The surface that this nanobody covered, on an EthD domain-containing protein from Alphaproteobacteria, ran along one face of a helix, across the loop that followed it and onto the neighboring strand. It was a largely polar patch, with both acidic and basic side chains. Every structure and every effect described here came from computer prediction, and none was confirmed by experiment.

The target sequence: MPAAFFIVRATVTDPAKRAAFDAWYSREHVPDAVKSFGATRAWRYWSLTEPSLHHAMYQFPDQDALDRAMSGPHLDRLIADFNRDWPDETRTREMLVLAEEFVP

The starting nanobody: QVQLQESGGGLVQAGGSLRLSCKASGITLGKFLNTWYRQAPGKERELVALINIFGSTTTVDSVKGRFTISRDNVQNTVYLEMNNLKPEDTAVYYCNAAPYVDFKEYWGQGTQVTVSS

Residues were numbered sequentially along each chain, without an antibody numbering scheme. On the target, the helix presented Asp76, Ile79, Ala80, Asn83 and Arg84, the loop held Pro87, and the strand ran through Thr90, Arg91 and Arg93. The binder met them with its framework and its hypervariable loops, CDR1, CDR2 and CDR3. Each variant was built on the baseline, the best design up to that point, and compared with it.

## Variant 1: Val101Ile

The binder's Val101, in CDR3, only grazed the target's Arg91 and Arg93. Lengthening it to isoleucine was computed to be neutral, and the baseline stayed. Ile101 formed a backbone-to-backbone hydrogen bond with Arg93, but such a bond needs no particular side chain, and the extra carbon apparently added little.

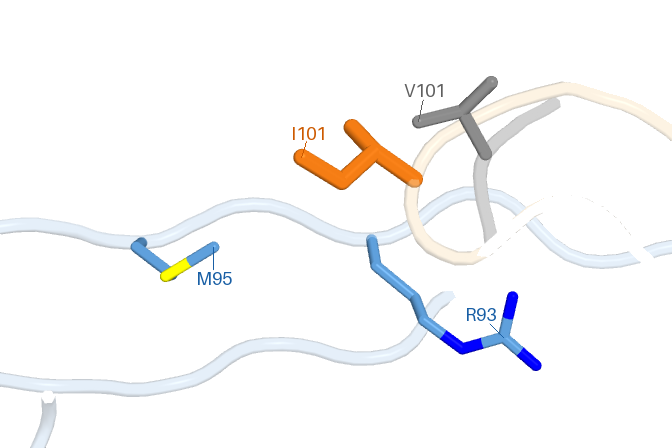
Val101Ile beside Arg93 and Met95, with the old side chain in gray, the new one in orange and target residues in blue. The close-ups each come from a single predicted structure, whose polar contacts are dashed; the discussion ignores those that don't recur across predictions.

## Variant 2: Glu105His

Farther along CDR3, Glu105 rested against the target's Asn83 and Pro87 and formed a salt bridge with Arg91. Histidine in its place was computed to be unfavorable. The variant could not be placed reliably on the target. A rigid ring may have fitted this spot poorly, and it offered the arginine no negative charge in return.

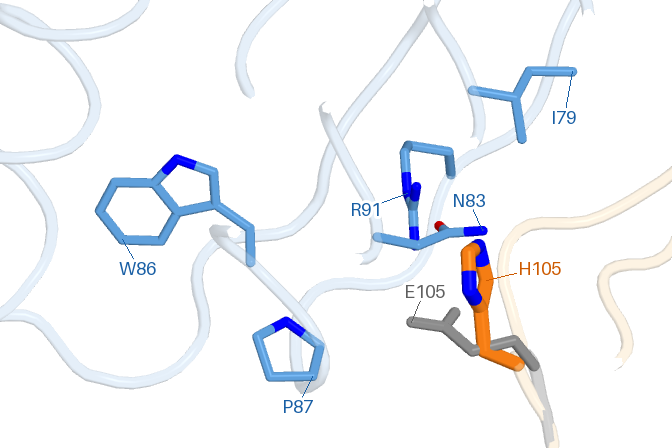
Glu105His, laid onto the baseline pose, near target residues Asn83, Pro87 and Arg91.

## Variant 3: Tyr100Lys

Tyr100 in CDR3 lay against the target's Leu75 and Ile79, hydrogen-bonded to Asp76, and used its backbone to bond with Arg93. The change to lysine was computed to be unfavorable, and no dependable binding pose emerged. Although lysine could in principle pair with Asp76, its flexible chain probably made a poor substitute for a flat ring with a well-placed hydroxyl.

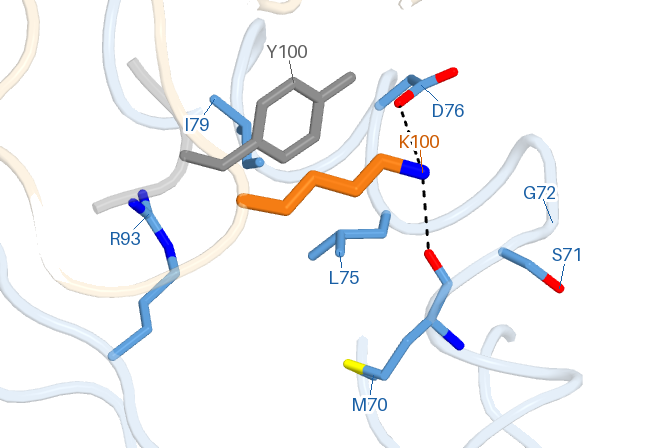
Tyr100Lys with the target's Leu75, Asp76, Ile79 and Arg93.

## Variant 4: Leu33Tyr

In CDR1, Leu33 sat against Asp76 and Ile79 on the target helix. Putting tyrosine there was computed to be unfavorable. The arrangement of the complex became uncertain, perhaps because an aromatic ring needed more room than the helix allowed.

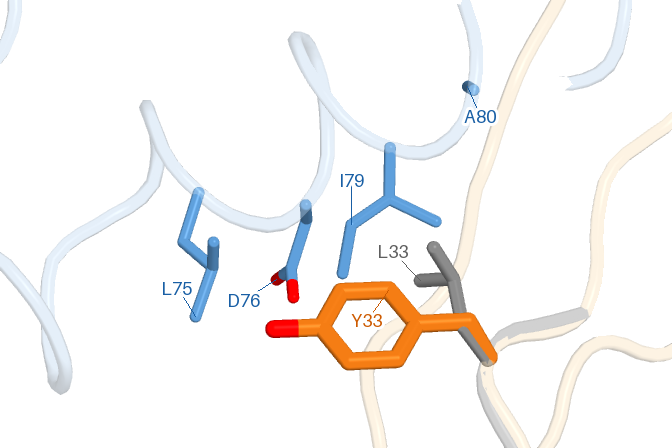
Leu33Tyr, overlaid on the baseline pose, beside the target's Asp76, Ile79 and Ala80.

## Variant 5: Pro99Val

Pro99 in CDR3, which made only slight contact with the target's Arg93, became valine. The computed effect was unfavorable, with no trustworthy pose. So small a contact hardly explained the loss. Proline restricts the backbone, however, and may have held the loop in a shape that presented the neighboring Tyr100.

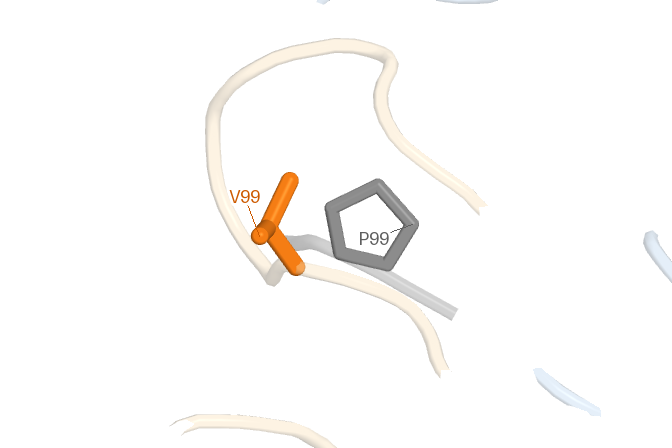
Pro99Val, with no target residue close enough to be drawn.

## Variant 6: Glu105Lys

This change reversed the charge of the binder's Glu105, which touched the target's Asn83 and Pro87 and paired with Arg91. It was computed to be unfavorable, and the binder found no convincing position. A long, positively charged side chain next to an arginine plausibly brought both crowding and repulsion.

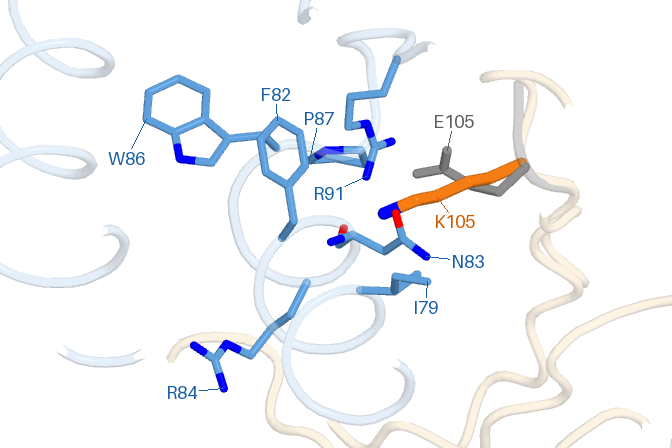
Glu105Lys, laid onto the baseline pose, among the target's Asn83, Arg84, Pro87 and Arg91.

## Variant 7: Thr58Ile

Thr58 in CDR2 just brushed the target's Pro73. Exchanging it for isoleucine made essentially no computed difference, so threonine was retained. Ile58 touched Pro73 just as lightly, suggesting that the position was too peripheral for added hydrophobic surface to count.

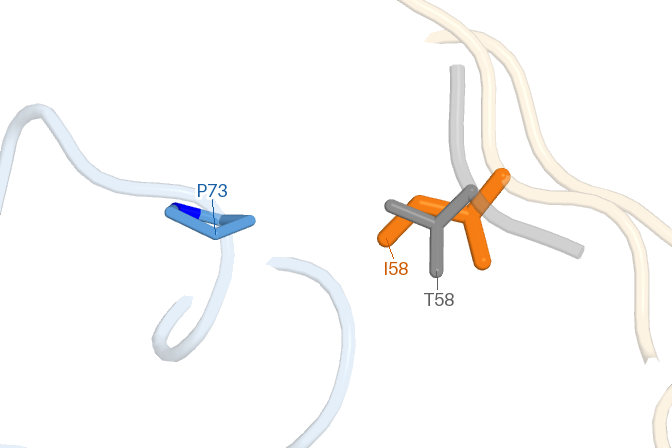
Thr58Ile next to the target's Pro73.

## Variant 8: Ile53Asp and Val101Glu

Here Ile53 in CDR2, which had no consistent contact with the target, became aspartate, and Val101, at the fringe of the target's Arg91 and Arg93, became glutamate. The pair was computed to be favorable and became the baseline.

Asp53 also stayed clear of the target, while Glu101 lightly touched Arg91, Thr92 and Arg93. A negative charge near these arginines could have helped through general electrostatic attraction, though no salt bridge appeared. Because the changes came together, neither could be given the credit.

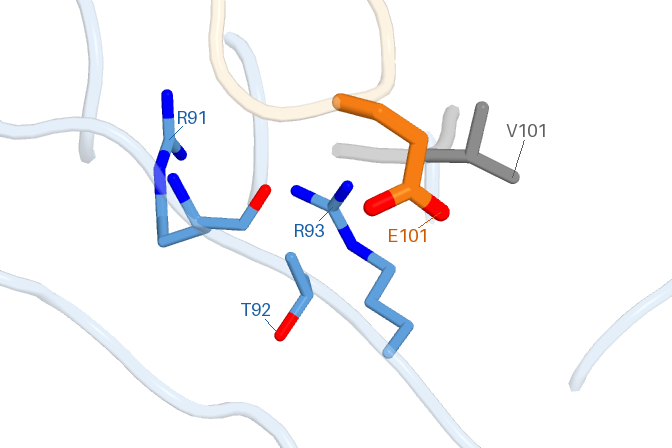
Val101Glu alongside the target's Arg91, Thr92 and Arg93.

## Variant 9: Ala98Leu

Near the start of CDR3, Ala98 made glancing contact with the target's Asn83. Enlarging it to leucine was computed to be strongly unfavorable, leaving no reliable model of the complex. There was probably little space here, and leucine may have pushed against the helix or distorted its own loop.

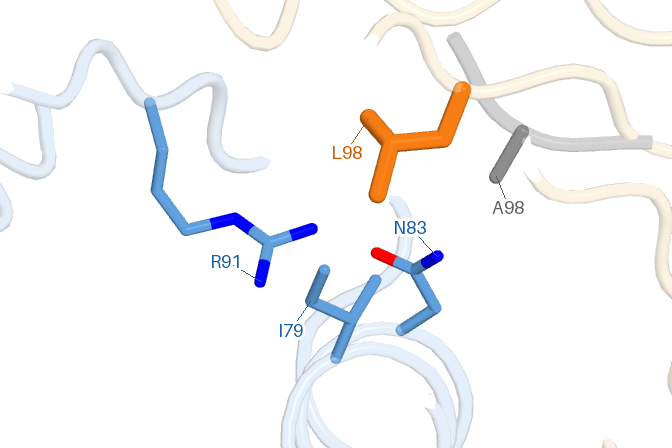
Ala98Leu near the target's Ile79, Asn83 and Arg91.

## Variant 10: Thr35Ser and Phe103Ile

Thr35 in CDR1 skimmed the target's Ala80, and Phe103 in CDR3 skimmed Thr90. Replacing them with serine and isoleucine, respectively, was computed to be highly unfavorable. The pose was left unresolved. The faint original contacts did not account for this; either smaller side chain might have weakened the binder's internal packing.

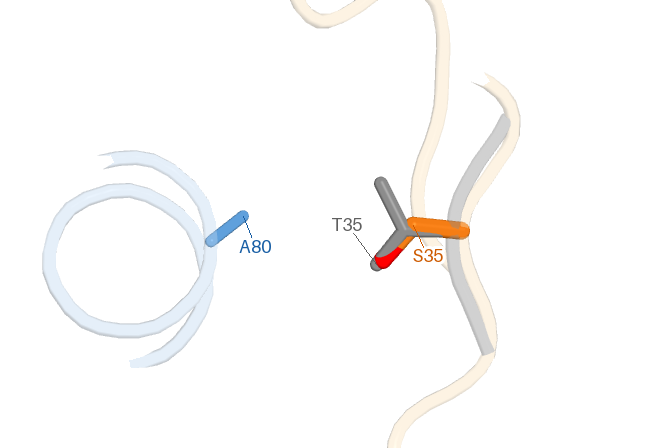
Thr35Ser, overlaid on the baseline pose, opposite the target's Ala80.

## Variant 11: Asp102Leu and Phe103Leu

Adjacent CDR3 residues both became leucine. Asp102 had shared a backbone hydrogen bond with the target's Arg91 and leaned on Thr92, while Phe103 had only just reached Thr90. The computed result was strongly unfavorable, without a credible pose. Removing an acid beside a basic strand could have been responsible. So could the loss of Phe103, shared with the previous variant, but neither experiment in the computer isolated it.

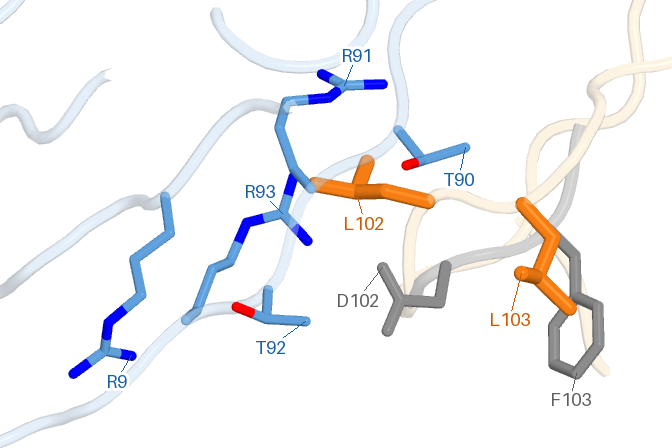
Asp102Leu and Phe103Leu, laid onto the baseline pose, beside the target's Thr90, Arg91, Thr92 and Arg93.

## Variant 12: Tyr100Trp

The binder's Tyr100 still hydrogen-bonded to the target's Asp76, covered Ile79 and made a backbone bond to Arg93. Tryptophan here was computed to be very unfavorable, and the binder could not be positioned with any certainty. It kept an aromatic surface but was wider and lacked the hydroxyl. Together with lysine, it suggested that the site favored tyrosine's particular shape and bonding geometry.

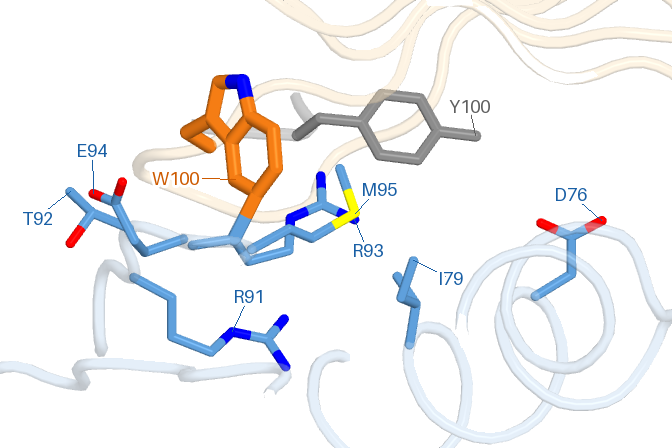
Tyr100Trp with the target's Asp76, Ile79, Arg91 and Arg93.

## Variant 13: Glu105Ala

In the current baseline, the binder's Glu105 lay against the target's Asn83 and Pro87 but no longer showed its salt bridge to Arg91. Trimming it to alanine was computed to be favorable, and this change was carried forward.

Ala105 kept only a light touch on Asn83. An unpaired glutamate is costly to shield from water, and alanine may have removed that cost while easing the fit. Histidine and lysine, tried on the earlier baseline, would have kept the bulk while giving up the acid.

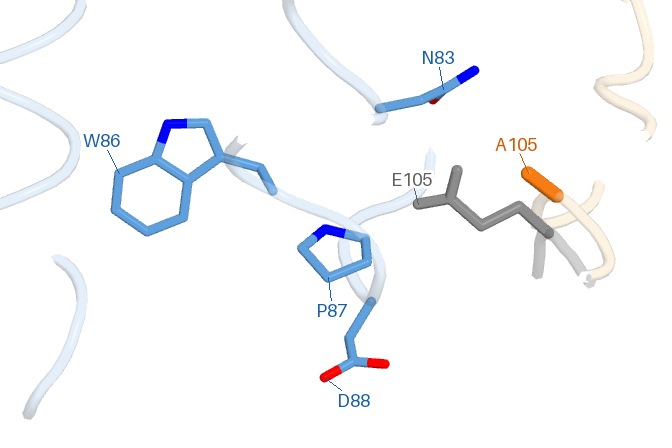
Glu105Ala near the target's Asn83, Trp86, Pro87 and Asp88.

## Variant 14: Leu33Phe

The binder's Leu33, still seated against the target's Asp76 and Ile79, was changed to phenylalanine. This was computed to be strongly unfavorable.

Phe33 kept those contacts and reached Ala80 as well. Elsewhere, the binder's Glu101 gained a hydrogen bond to the backbone of Arg93, and Asp102 a backbone-to-backbone bond with Arg91. The added contacts did not explain the outcome. As with tyrosine, the ring may have been too bulky to sit comfortably against the helix.

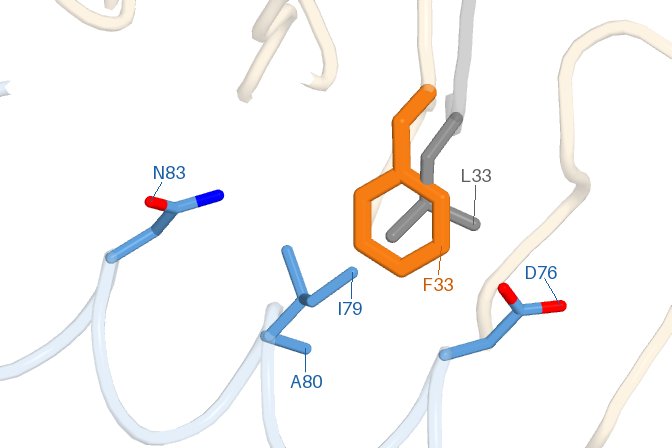
Leu33Phe facing the target's Asp76, Ile79, Ala80 and Asn83.

## Variant 15: Leu50Lys and Asn52Arg

In CDR2, Leu50 pressed against the target's Asp76 and Asn52 hydrogen-bonded to it. Substituting lysine and arginine, respectively, was computed to be highly unfavorable, and no clear pose resulted. Positive charges might seem natural partners for an aspartate, but these long side chains may have overshot it and approached the target's Arg77. Their separate effects remained unknown.

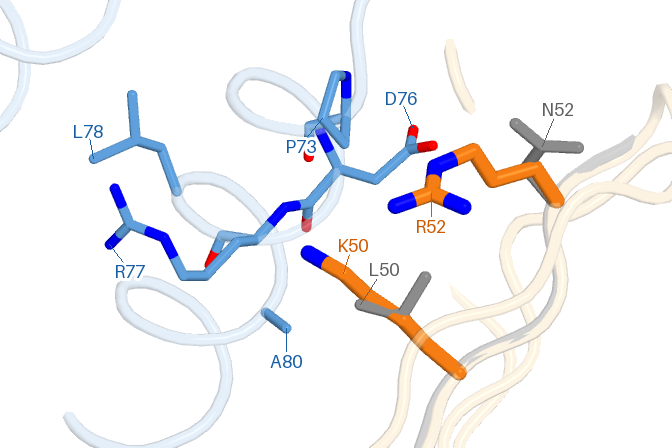
Leu50Lys and Asn52Arg, overlaid on the baseline pose, near the target's Pro73, Asp76, Arg77 and Ala80.

## Variant 16: Phe32Thr

Phe32 in CDR1 made no persistent contact with the target. Its change to threonine was computed to be favorable, giving a new baseline.

Thr32 did not engage the target either, but contacts shifted elsewhere. The binder's Phe103 settled against the target's Ile79 and Arg91 and formed a backbone hydrogen bond to Arg91, while Leu47 lost its contact with Ala80 and Asp102 its contact with Thr92. The benefit was probably indirect: removing a large ring may have let CDR3 rearrange against the target.

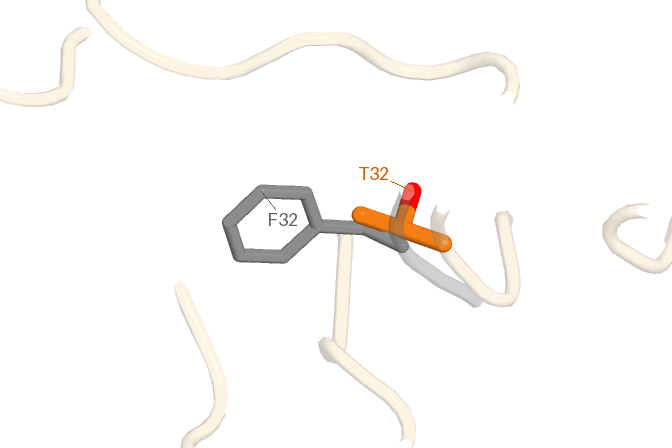
Phe32Thr, with no target residue near enough to appear.

## Variant 17: Tyr100Ile and Asp102Tyr

Tyr100, with its bonds to the target's Asp76 and Arg93 and its contact with Ile79, became isoleucine. Asp102, now only grazing Arg91, became tyrosine. Together they were computed to be strongly unfavorable.

Ile100 retained only a faint contact with Arg93, while Tyr102 made a backbone-to-backbone bond with Arg91. The binder's Asn52 gained packing against Asp76 and Lys104 against Thr90, but Trp107 lost its contact with Asn83. Losing Tyr100 was a likely cause, given the earlier variants there, although the change at 102 may have contributed.

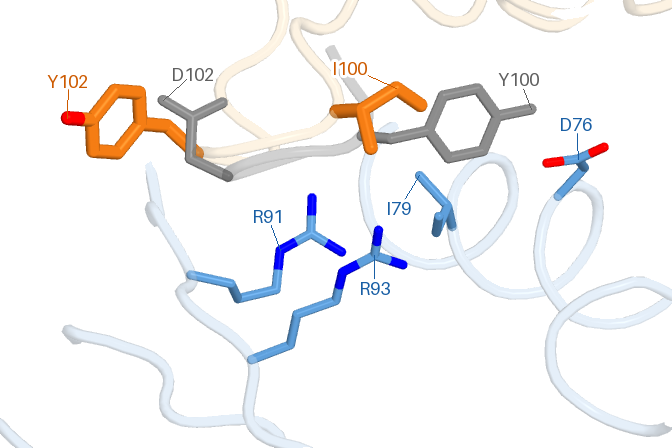
Tyr100Ile and Asp102Tyr with the target's Asp76, Ile79, Arg91 and Arg93.

## Variant 18: Leu33Trp

Tryptophan was placed where the binder's Leu33 met the target's Asp76 and Ile79. The computed effect was very unfavorable, and the complex had no well-defined arrangement. Every aromatic tried here had now fared worse than leucine, consistent with a space suited to a medium-sized aliphatic side chain.

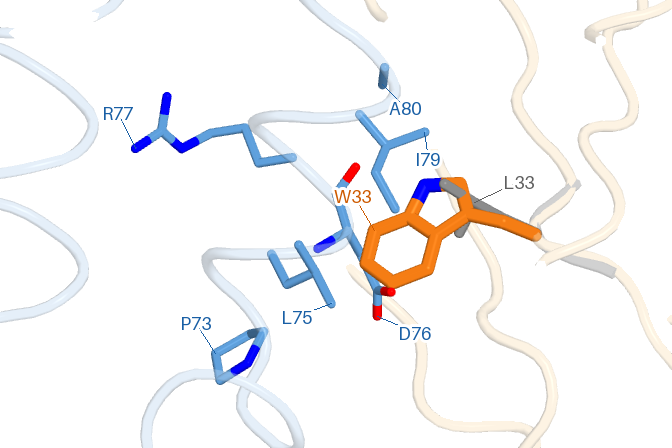
Leu33Trp, laid onto the baseline pose, against the target's Asp76, Ile79 and Ala80.

## Variant 19: Asn96Asp

Asn96, at the base of CDR3, lightly touched the target's Asn83. The change to aspartate was computed to be neutral and was not kept. Asp96 made the same marginal contact, so the similar shape was apparently tolerated and the charge found no useful partner.

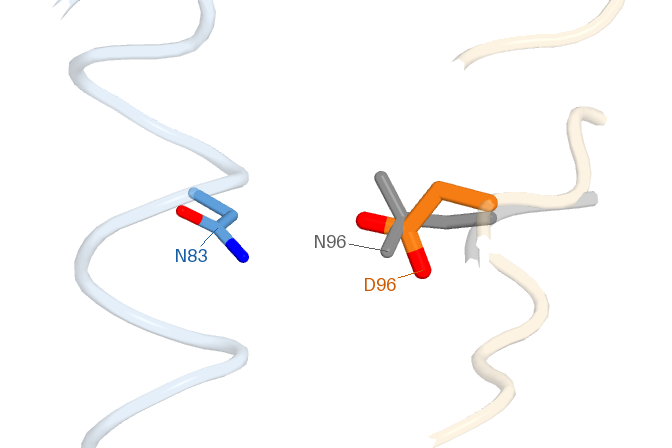
Asn96Asp beside the target's Asn83.

## The resulting design and the target's preferences

The best design overall was variant 16, which carried Phe32Thr, Ile53Asp, Val101Glu and Glu105Ala. It was computed to be far more favorable than the starting nanobody, with moderate confidence in the predicted interface.

Its sequence: QVQLQESGGGLVQAGGSLRLSCKASGITLGKTLNTWYRQAPGKERELVALINDFGSTTTVDSVKGRFTISRDNVQNTVYLEMNNLKPEDTAVYYCNAAPYEDFKAYWGQGTQVTVSS

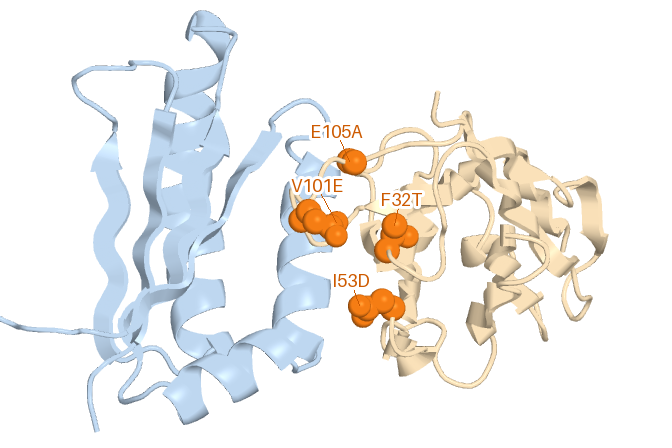
The whole final complex, with the target in pale blue, the binder in pale orange and the side chains that differ from the start as orange spheres.

The predictions favored a close fit around the target's Asp76 and Ile79: a medium-sized aliphatic residue at binder position 33, tyrosine at 100 to supply both packing and a hydrogen bond, and Leu50 and Asn52 beside the aspartate. Phe103 linked helix and strand, lying against Ile79, Arg91 and Arg93 with backbone bonds to Asn83 and Arg91. Framework residues, never varied, covered the rest: Tyr37 bonded to the backbone of Ala80, Arg45 met Arg84, and Trp107 lay over Asn83, Arg84 and Pro87.

Around this core, the models preferred small side chains at 32, 98 and 105, proline at 99, and acids at 53 and 101, tested only as a pair. They disfavored aromatics at 33, replacements for Tyr100, long basic residues at 50 and 52 together, histidine or lysine at 105, and the paired changes that removed Phe103. The predicted gains came from smaller or more polar side chains around the core, with its main contacts left in place.